The target was translation initiation factor IF-2 from Chloroflexota, possibly a single domain of the full protein. Its site was a glutamate-rich surface, made largely of strands with an adjoining loop and helix end, and interspersed with hydrophobic and basic side chains.

Target sequence: MIDDVKQAARQLTEPEQEEVTLGRATVLQIFPHGRRERIAGVRVTSGLMRRNARMIVSRRGEELFEGAVSSMRHFDDNVREIATNYEGGIVLDGFHDYEEGDIITCYELRAVAAH

Starting nanobody: QVQLQESGGGLVQAGGSLTLSCAVSGLTFSIAFMGWFRQAPGKEREFVAAIRLVSGRTYYTDSVKGRFTISRDNAKNTVFLQMNSLKPEDTAVYYCAAAKPFDGPRNDRPENYDYWGQGTQVTVSS

The two are predicted to dock like this:
């Protein structure tokens, strides 16, 4: 009930949005990260991976997860983005079941231009 | 193969409500979006609403915001369009559509949708 009212209110105030793909990366390795988490060791194959964007994990064409980034690193440094042909580590919020060969697609929401 | 069947259309007075359903069979893990489009006589098919299946994130054209809600019943492979505060300009054939993952920013373009239902008529009288 209350959630329905909040959802309707957000619809009325939010601009029309679209998903814009920023880049893609392939999972090459998987590293431990504490007890339950894993780091996806990736190579960016197109565009860029951005820390404050959203990620979709795909496996053999199936989308497995969509969510936010918990951390992003290049070597030992926390970074805001990783560009094409570079490698880095990505930790996602709420998904750690990576396999080598998984594709991580980076996207952001942008307002649809008024014309 | 993915097949889509709409139901729930009909005649309703302005200000009224309808719920459209889209029964999905043959759904594969390759479907990224499901959505609703509508087409009035003599006009182009236009985007109404979409939902990205993996996230549940929803998208609406401006003219239906606050009045229409798209949702998915994960247990039954059904997508719904709840239409409230209906207006005569909402009169159209409503189509359910499904899209594989695609490159590009636009989930509001009919050419990005791979599977289509047969359509269900919604008529809103004044």
């Amino acid at each position: 009930m209350i959630d329905d009212v909040k959802q309707a209110a957000r619809q009325l105030t939010e601009p029309e949005q679209e998903e814009v793909t920023l880049g893609r990366a392939t999972v090459l390795q998987i590293f431990p990260h504490g007890r339950r988490e894993r780091i996806a060791g990736v190579r960016v194959t197109s565009g860029l991976m951005r820390r404050n964007a959203r990620m979709i994990v795909s496996r053999r064409g199936e989308e497995l997860f969509e969510g936010a980034v918990s951390s992003m690193r290049h070597f030992d440094d926390n970074v805001r983005e990783i560009a094409t042909n570079y490698e880095g580590g990505i930790v996602l919020d709420g998904f750690h079941d990576y396999e080598e060969g998984d594709i991580i697609t980076c996207y952001e929401l942008r307002a649809v231009a008024a014309h | 193969q993915v097949q889509l069947q709409e139901s729930g259309g009909g005649l309703v007075q302005a200000g009224g409500s309808l719920t459209l359903s889209c029964a999905v069979s043959g759904l594969t893990f390759s479907i990224a979006f499901m959505g609703w489009f509508r087409q009035a006589p003599g006009k182009e098919r236009e985007f109404v609403a979409a939902i990205r299946l993996v996230s549940g994130r929803t998208y609406y054209t401006d003219s239906v915001k606050g009045r229409f809600t798209i949702s998915r019943d994960n247990a039954k492979n059904t997508v719904f369009l709840q239409m409230n505060s209906l207006k005569p300009e909402d009169t159209a054939v409503y189509y359910c559509a499904a899209a594989k993952p695609f490159d590009g920013p636009r989930n509001d373009r009919p050419e990005n949708y791979d599977y289509w239902g047969q359509g269900t008529q919604v008529t809103v009288s004044s």

All structures and effects on binding described here were predicted by computation, and none was measured. Residues are numbered sequentially along each chain, not by an antibody scheme. Each step made substitutions in the baseline, the best nanobody up to that point, and was compared with it.

Step 1, F33Y in CDR1, was predicted to destabilize the complex greatly. F33 had rested against target E19, and the variant had no reliable pose. The added hydroxyl may have lacked room, although that contact alone did not explain so large an effect.

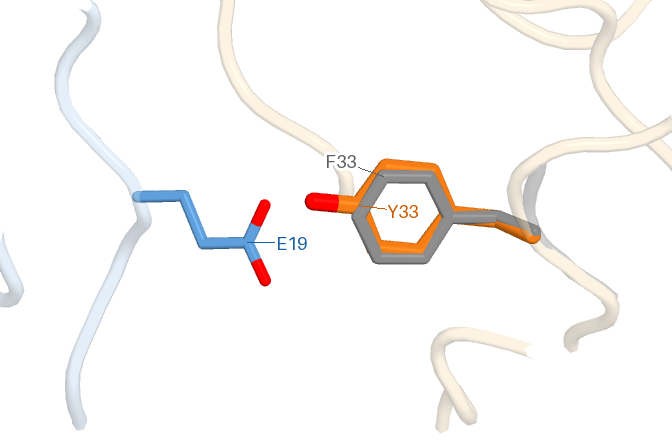
F33Y is overlaid on the earlier pose, with the old side chain in gray, the new one in orange and target E19 in blue. Only one of the repeated predictions is pictured each time, with dashes for its possible hydrogen bonds; the text counts only contacts that most of the models share.

Step 2 combined R52Y and V54T in CDR2, for a large predicted loss. R52 had formed salt bridges with target E19 and E63 and touched I56, while V54 lay against target E63, L64 and F65. The variant could not be placed with confidence. Either the lost positive charge or the new polar group at a hydrophobic contact could have been responsible.

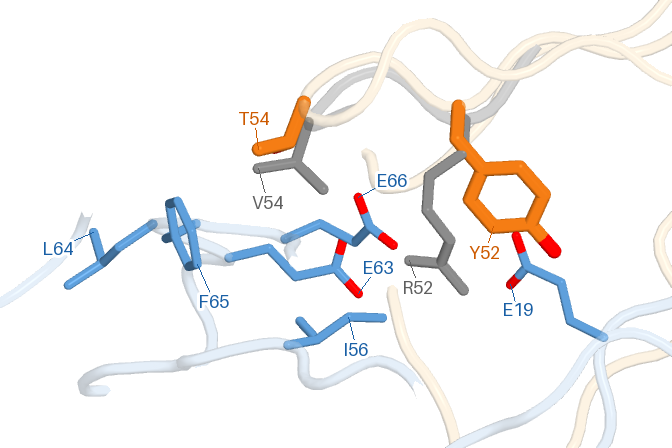
R52Y and V54T are overlaid on the earlier pose among target E19, I56 and E63 to E66.

In step 3, the CDR3 substitutions P105V and D108V were expected to enhance affinity greatly, and both entered the baseline. P105 had contacted target E18 and V20, whereas V105 made a backbone-to-backbone hydrogen bond with target T21. Unlike proline, valine has an amide hydrogen to donate. D108 had held its negative charge near target E16, and the neutral V108 packed against E18 instead, probably relieving repulsion. Elsewhere, binder T61 and D62 gained hydrogen bonds to target E16, and binder F102 met target R24 as D103 lost its salt bridge there. This step did not separate the two substitutions.

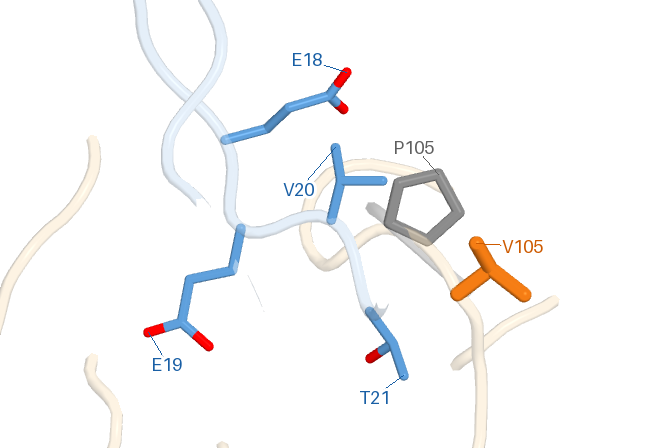
P105V is shown beside target E18, E19, V20 and T21.

Step 4, V108Y, brought a predicted gain and was carried forward. Where valine had reached only target E18, tyrosine lay against E14, P15, E18 and V112 and hydrogen-bonded to E18. A broad ring tipped with a hydrogen-bond donor appeared to suit this partly acidic, partly nonpolar patch. The pose shifted, bringing framework F47 onto target P15 and T61 onto target L12 and T13, at the expense of framework hydrogen bonds to target E14 and E16.

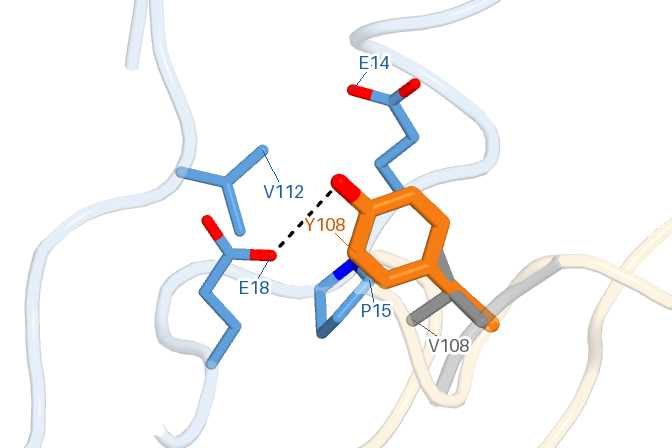
V108Y is shown with target E14, P15, E18 and V112, with the old binder overlaid on the new pose.

A large predicted loss followed F33G in step 5. F33 only grazed target E19 in the baseline, yet the glycine variant had no dependable pose. With tyrosine also disfavored, the phenyl ring may have served as a closely fitted support for the binding loops.

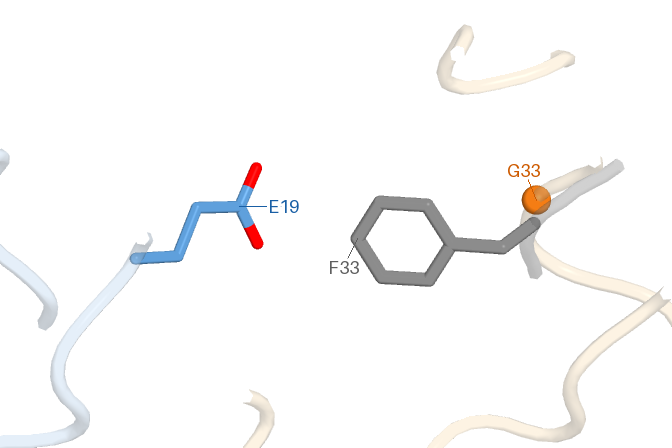
F33G is shown next to target E19.

Step 6, Y59L in CDR2, was expected to reduce affinity sharply. Y59 had packed against target Q17, E19 and L109 and hydrogen-bonded to E19, but leucine merely brushed Q17. Binder R52 and R57 also lost their packing against target E19 and L109, respectively. New contacts with target E63 and E66 apparently could not replace the ring and its hydroxyl.

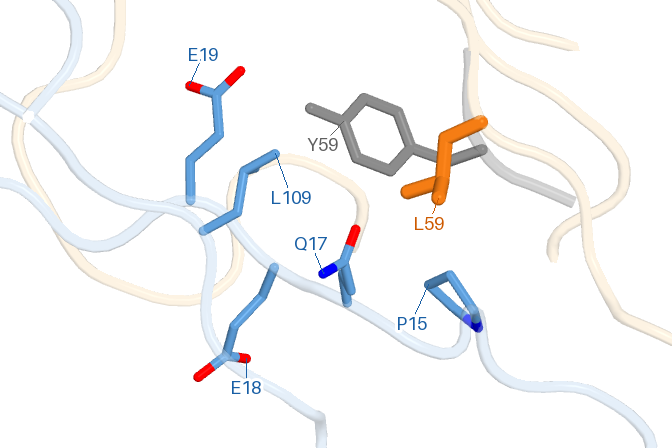
Y59L is shown with target P15, Q17, E18, E19 and L109.

Step 7 paired D103H with Y108H and was predicted to destabilize the complex severely. D103 had regained its salt bridge to target R24 in the baseline, while H103 made only glancing contact with T21 and R24. H108 kept no steady contact with the target, and binder F47 left target P15 as the pose moved. Both positions lost interactions, so neither could take the blame alone.

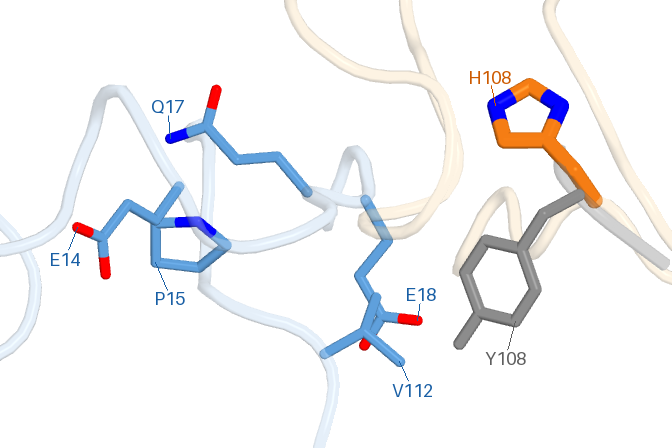
Y108H is shown with target E14, P15, Q17, E18 and V112.

For A32E in CDR1 and D103N in CDR3, step 8 returned a large predicted loss. No trustworthy pose emerged. A32 had lightly touched target E63, so glutamate there may have met repulsion, while asparagine removed the charge that D103 had paired with target R24.

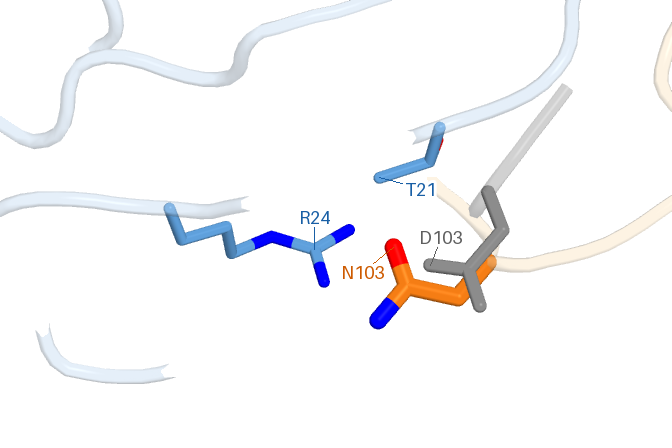
D103N is overlaid on the earlier pose near target T21 and R24.

V54Q and Y59N, in step 9, were expected to reduce affinity greatly. The variant's placement was uncertain, leaving only the old contacts as a guide. Glutamine put a longer, polar side chain where valine had fitted against target E63, L64 and F65. Asparagine was probably too short to span target Q17, E19 and L109 as tyrosine had.

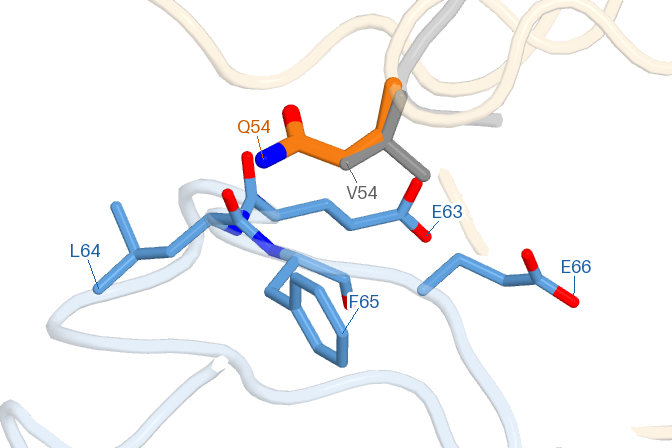
V54Q is overlaid on the earlier pose beside target E63, L64, F65 and E66.

Step 10, R57F in CDR2, gave a large predicted loss. Although binder R57 sat near the like charge of target R54, it also formed a salt bridge with target E66, hydrogen-bonded to Y107 and leaned on L109. Phenylalanine contacted only target R54. Arginine's favorable interactions seemed to outweigh the nearby repulsion.

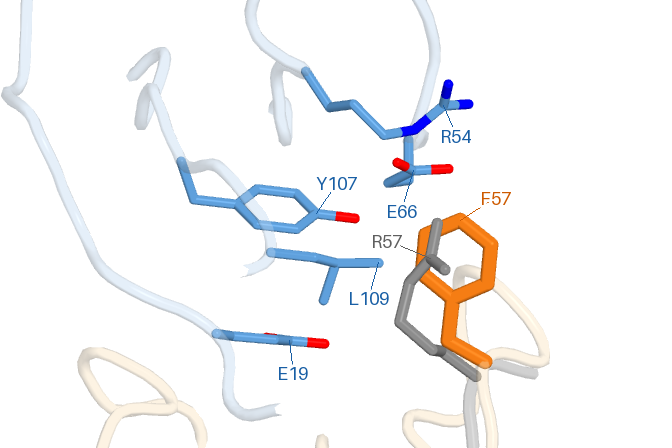
R57F is shown among target E19, R54, E66, Y107 and L109.

At the same position, R57P in step 11 was predicted to destabilize the complex greatly. The variant had no reliable pose. Proline could supply neither the salt bridge to target E66 nor the hydrogen bond to Y107, and it may also have distorted the CDR2 backbone.

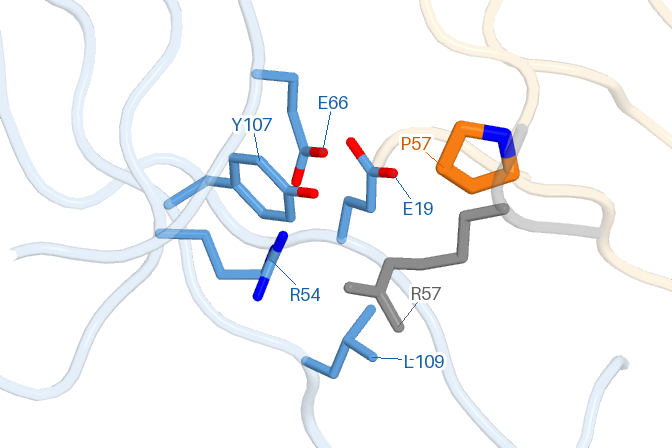
R57P is shown among target E19, R54, E66, Y107 and L109.

Step 12 introduced D103V and Y108T, which were expected to reduce affinity. V103 had no steady contact in place of the salt bridge to target R24. T108 kept the packing and hydrogen bond with target E18 but did not reach E14, P15 or V112, and the pose shifted. Keeping hold of E18 may explain why this loss was smaller than that of the histidine pair.

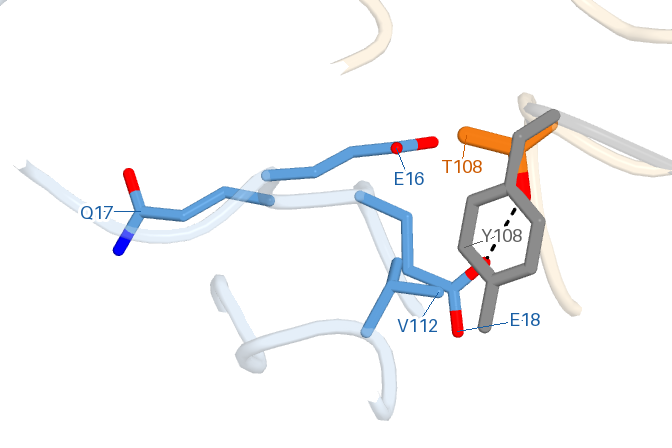
Y108T is shown with target E16, Q17, E18 and V112, with the old binder overlaid on the new pose.

Together, R57F and Y108V produced a large predicted loss in step 13. In a shifted pose, F57 touched target Q7 and L109 without arginine's polar interactions, and V108 contacted only target E18. The result agreed with steps 4 and 10, which had favored tyrosine and arginine separately.

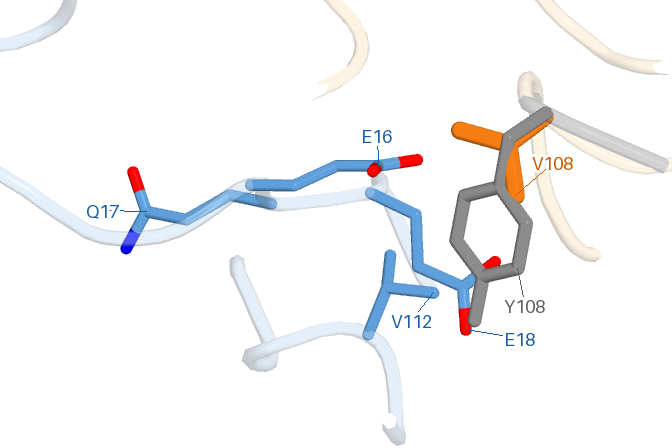
Y108V is shown with target E16, Q17, E18 and V112, with the old binder overlaid on the new pose.

Step 14, R52Q, was predicted to destabilize the complex severely. Glutamine could not reproduce the salt bridges to target E19 and E63, and no convincing pose was found. This single substitution suggested that arginine's charge and reach mattered in their own right, consistent with step 2.

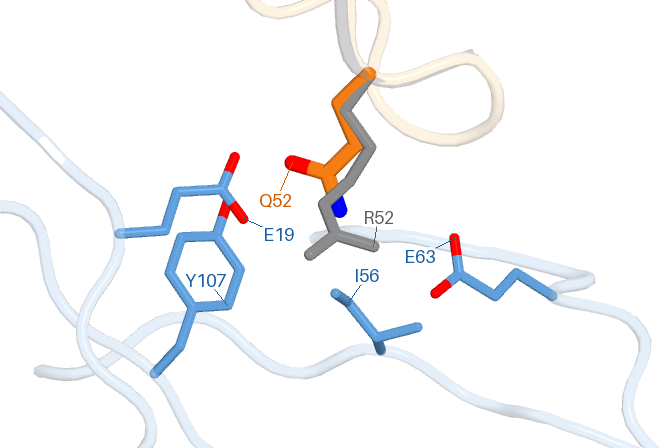
R52Q is overlaid on the earlier pose among target E19, I56, E63 and Y107.

In step 15, V105P and Y108V led to a predicted loss. Either residue at position 105 only skimmed target E19. V108 retained packing against target E18 and V112 but lacked tyrosine's hydrogen bond and its contacts with E14 and P15, and the pose shifted. The loss resembled the gain of step 4 in size, suggesting that position 108 mattered more than position 105.

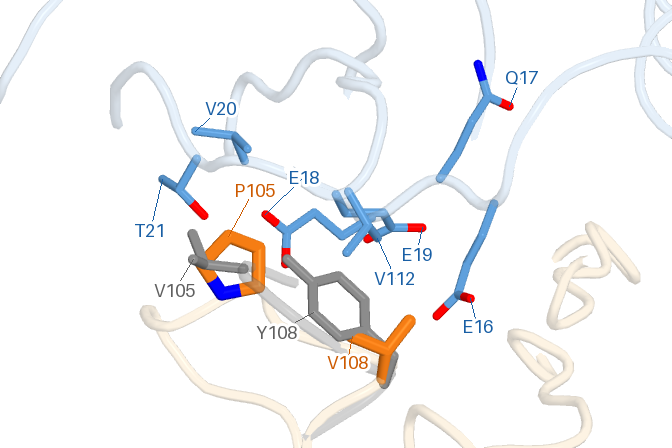
Y108V and V105P are shown with target E16 to T21 and V112, with the old binder overlaid on the new pose.

The best design was the baseline established in step 4. It differed from the start by P105V and D108Y, had a confidently modelled interface, and represented a large predicted gain.

Final nanobody: QVQLQESGGGLVQAGGSLTLSCAVSGLTFSIAFMGWFRQAPGKEREFVAAIRLVSGRTYYTDSVKGRFTISRDNAKNTVFLQMNSLKPEDTAVYYCAAAKPFDGVRNYRPENYDYWGQGTQVTVSS

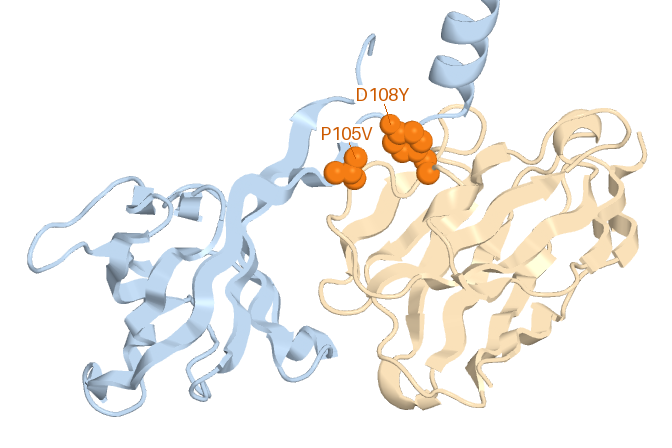
The whole final complex is shown with the target in pale blue, the binder in pale orange and the substituted side chains V105 and Y108 as orange spheres.

Overall, the predictions favored a binder anchored through CDR2: arginine at 52 for target E19 and E63, arginine at 57 for target E66 and Y107, and tyrosine at 59 across target Q17, E19 and L109. They also favored phenylalanine at 33 and, in CDR3, tyrosine at 108 to cover target E14, P15 and V112 while hydrogen-bonding to E18. A small hydrophobic residue at 54, aspartate at 103 facing target R24, and valine at 105 were supported less firmly, having been changed only in pairs. The predictions argued against removing the CDR2 arginines or shrinking the aromatic side chains and, more tentatively, against placing acidic residues beside the target's glutamates, as at binder positions 32 and 108.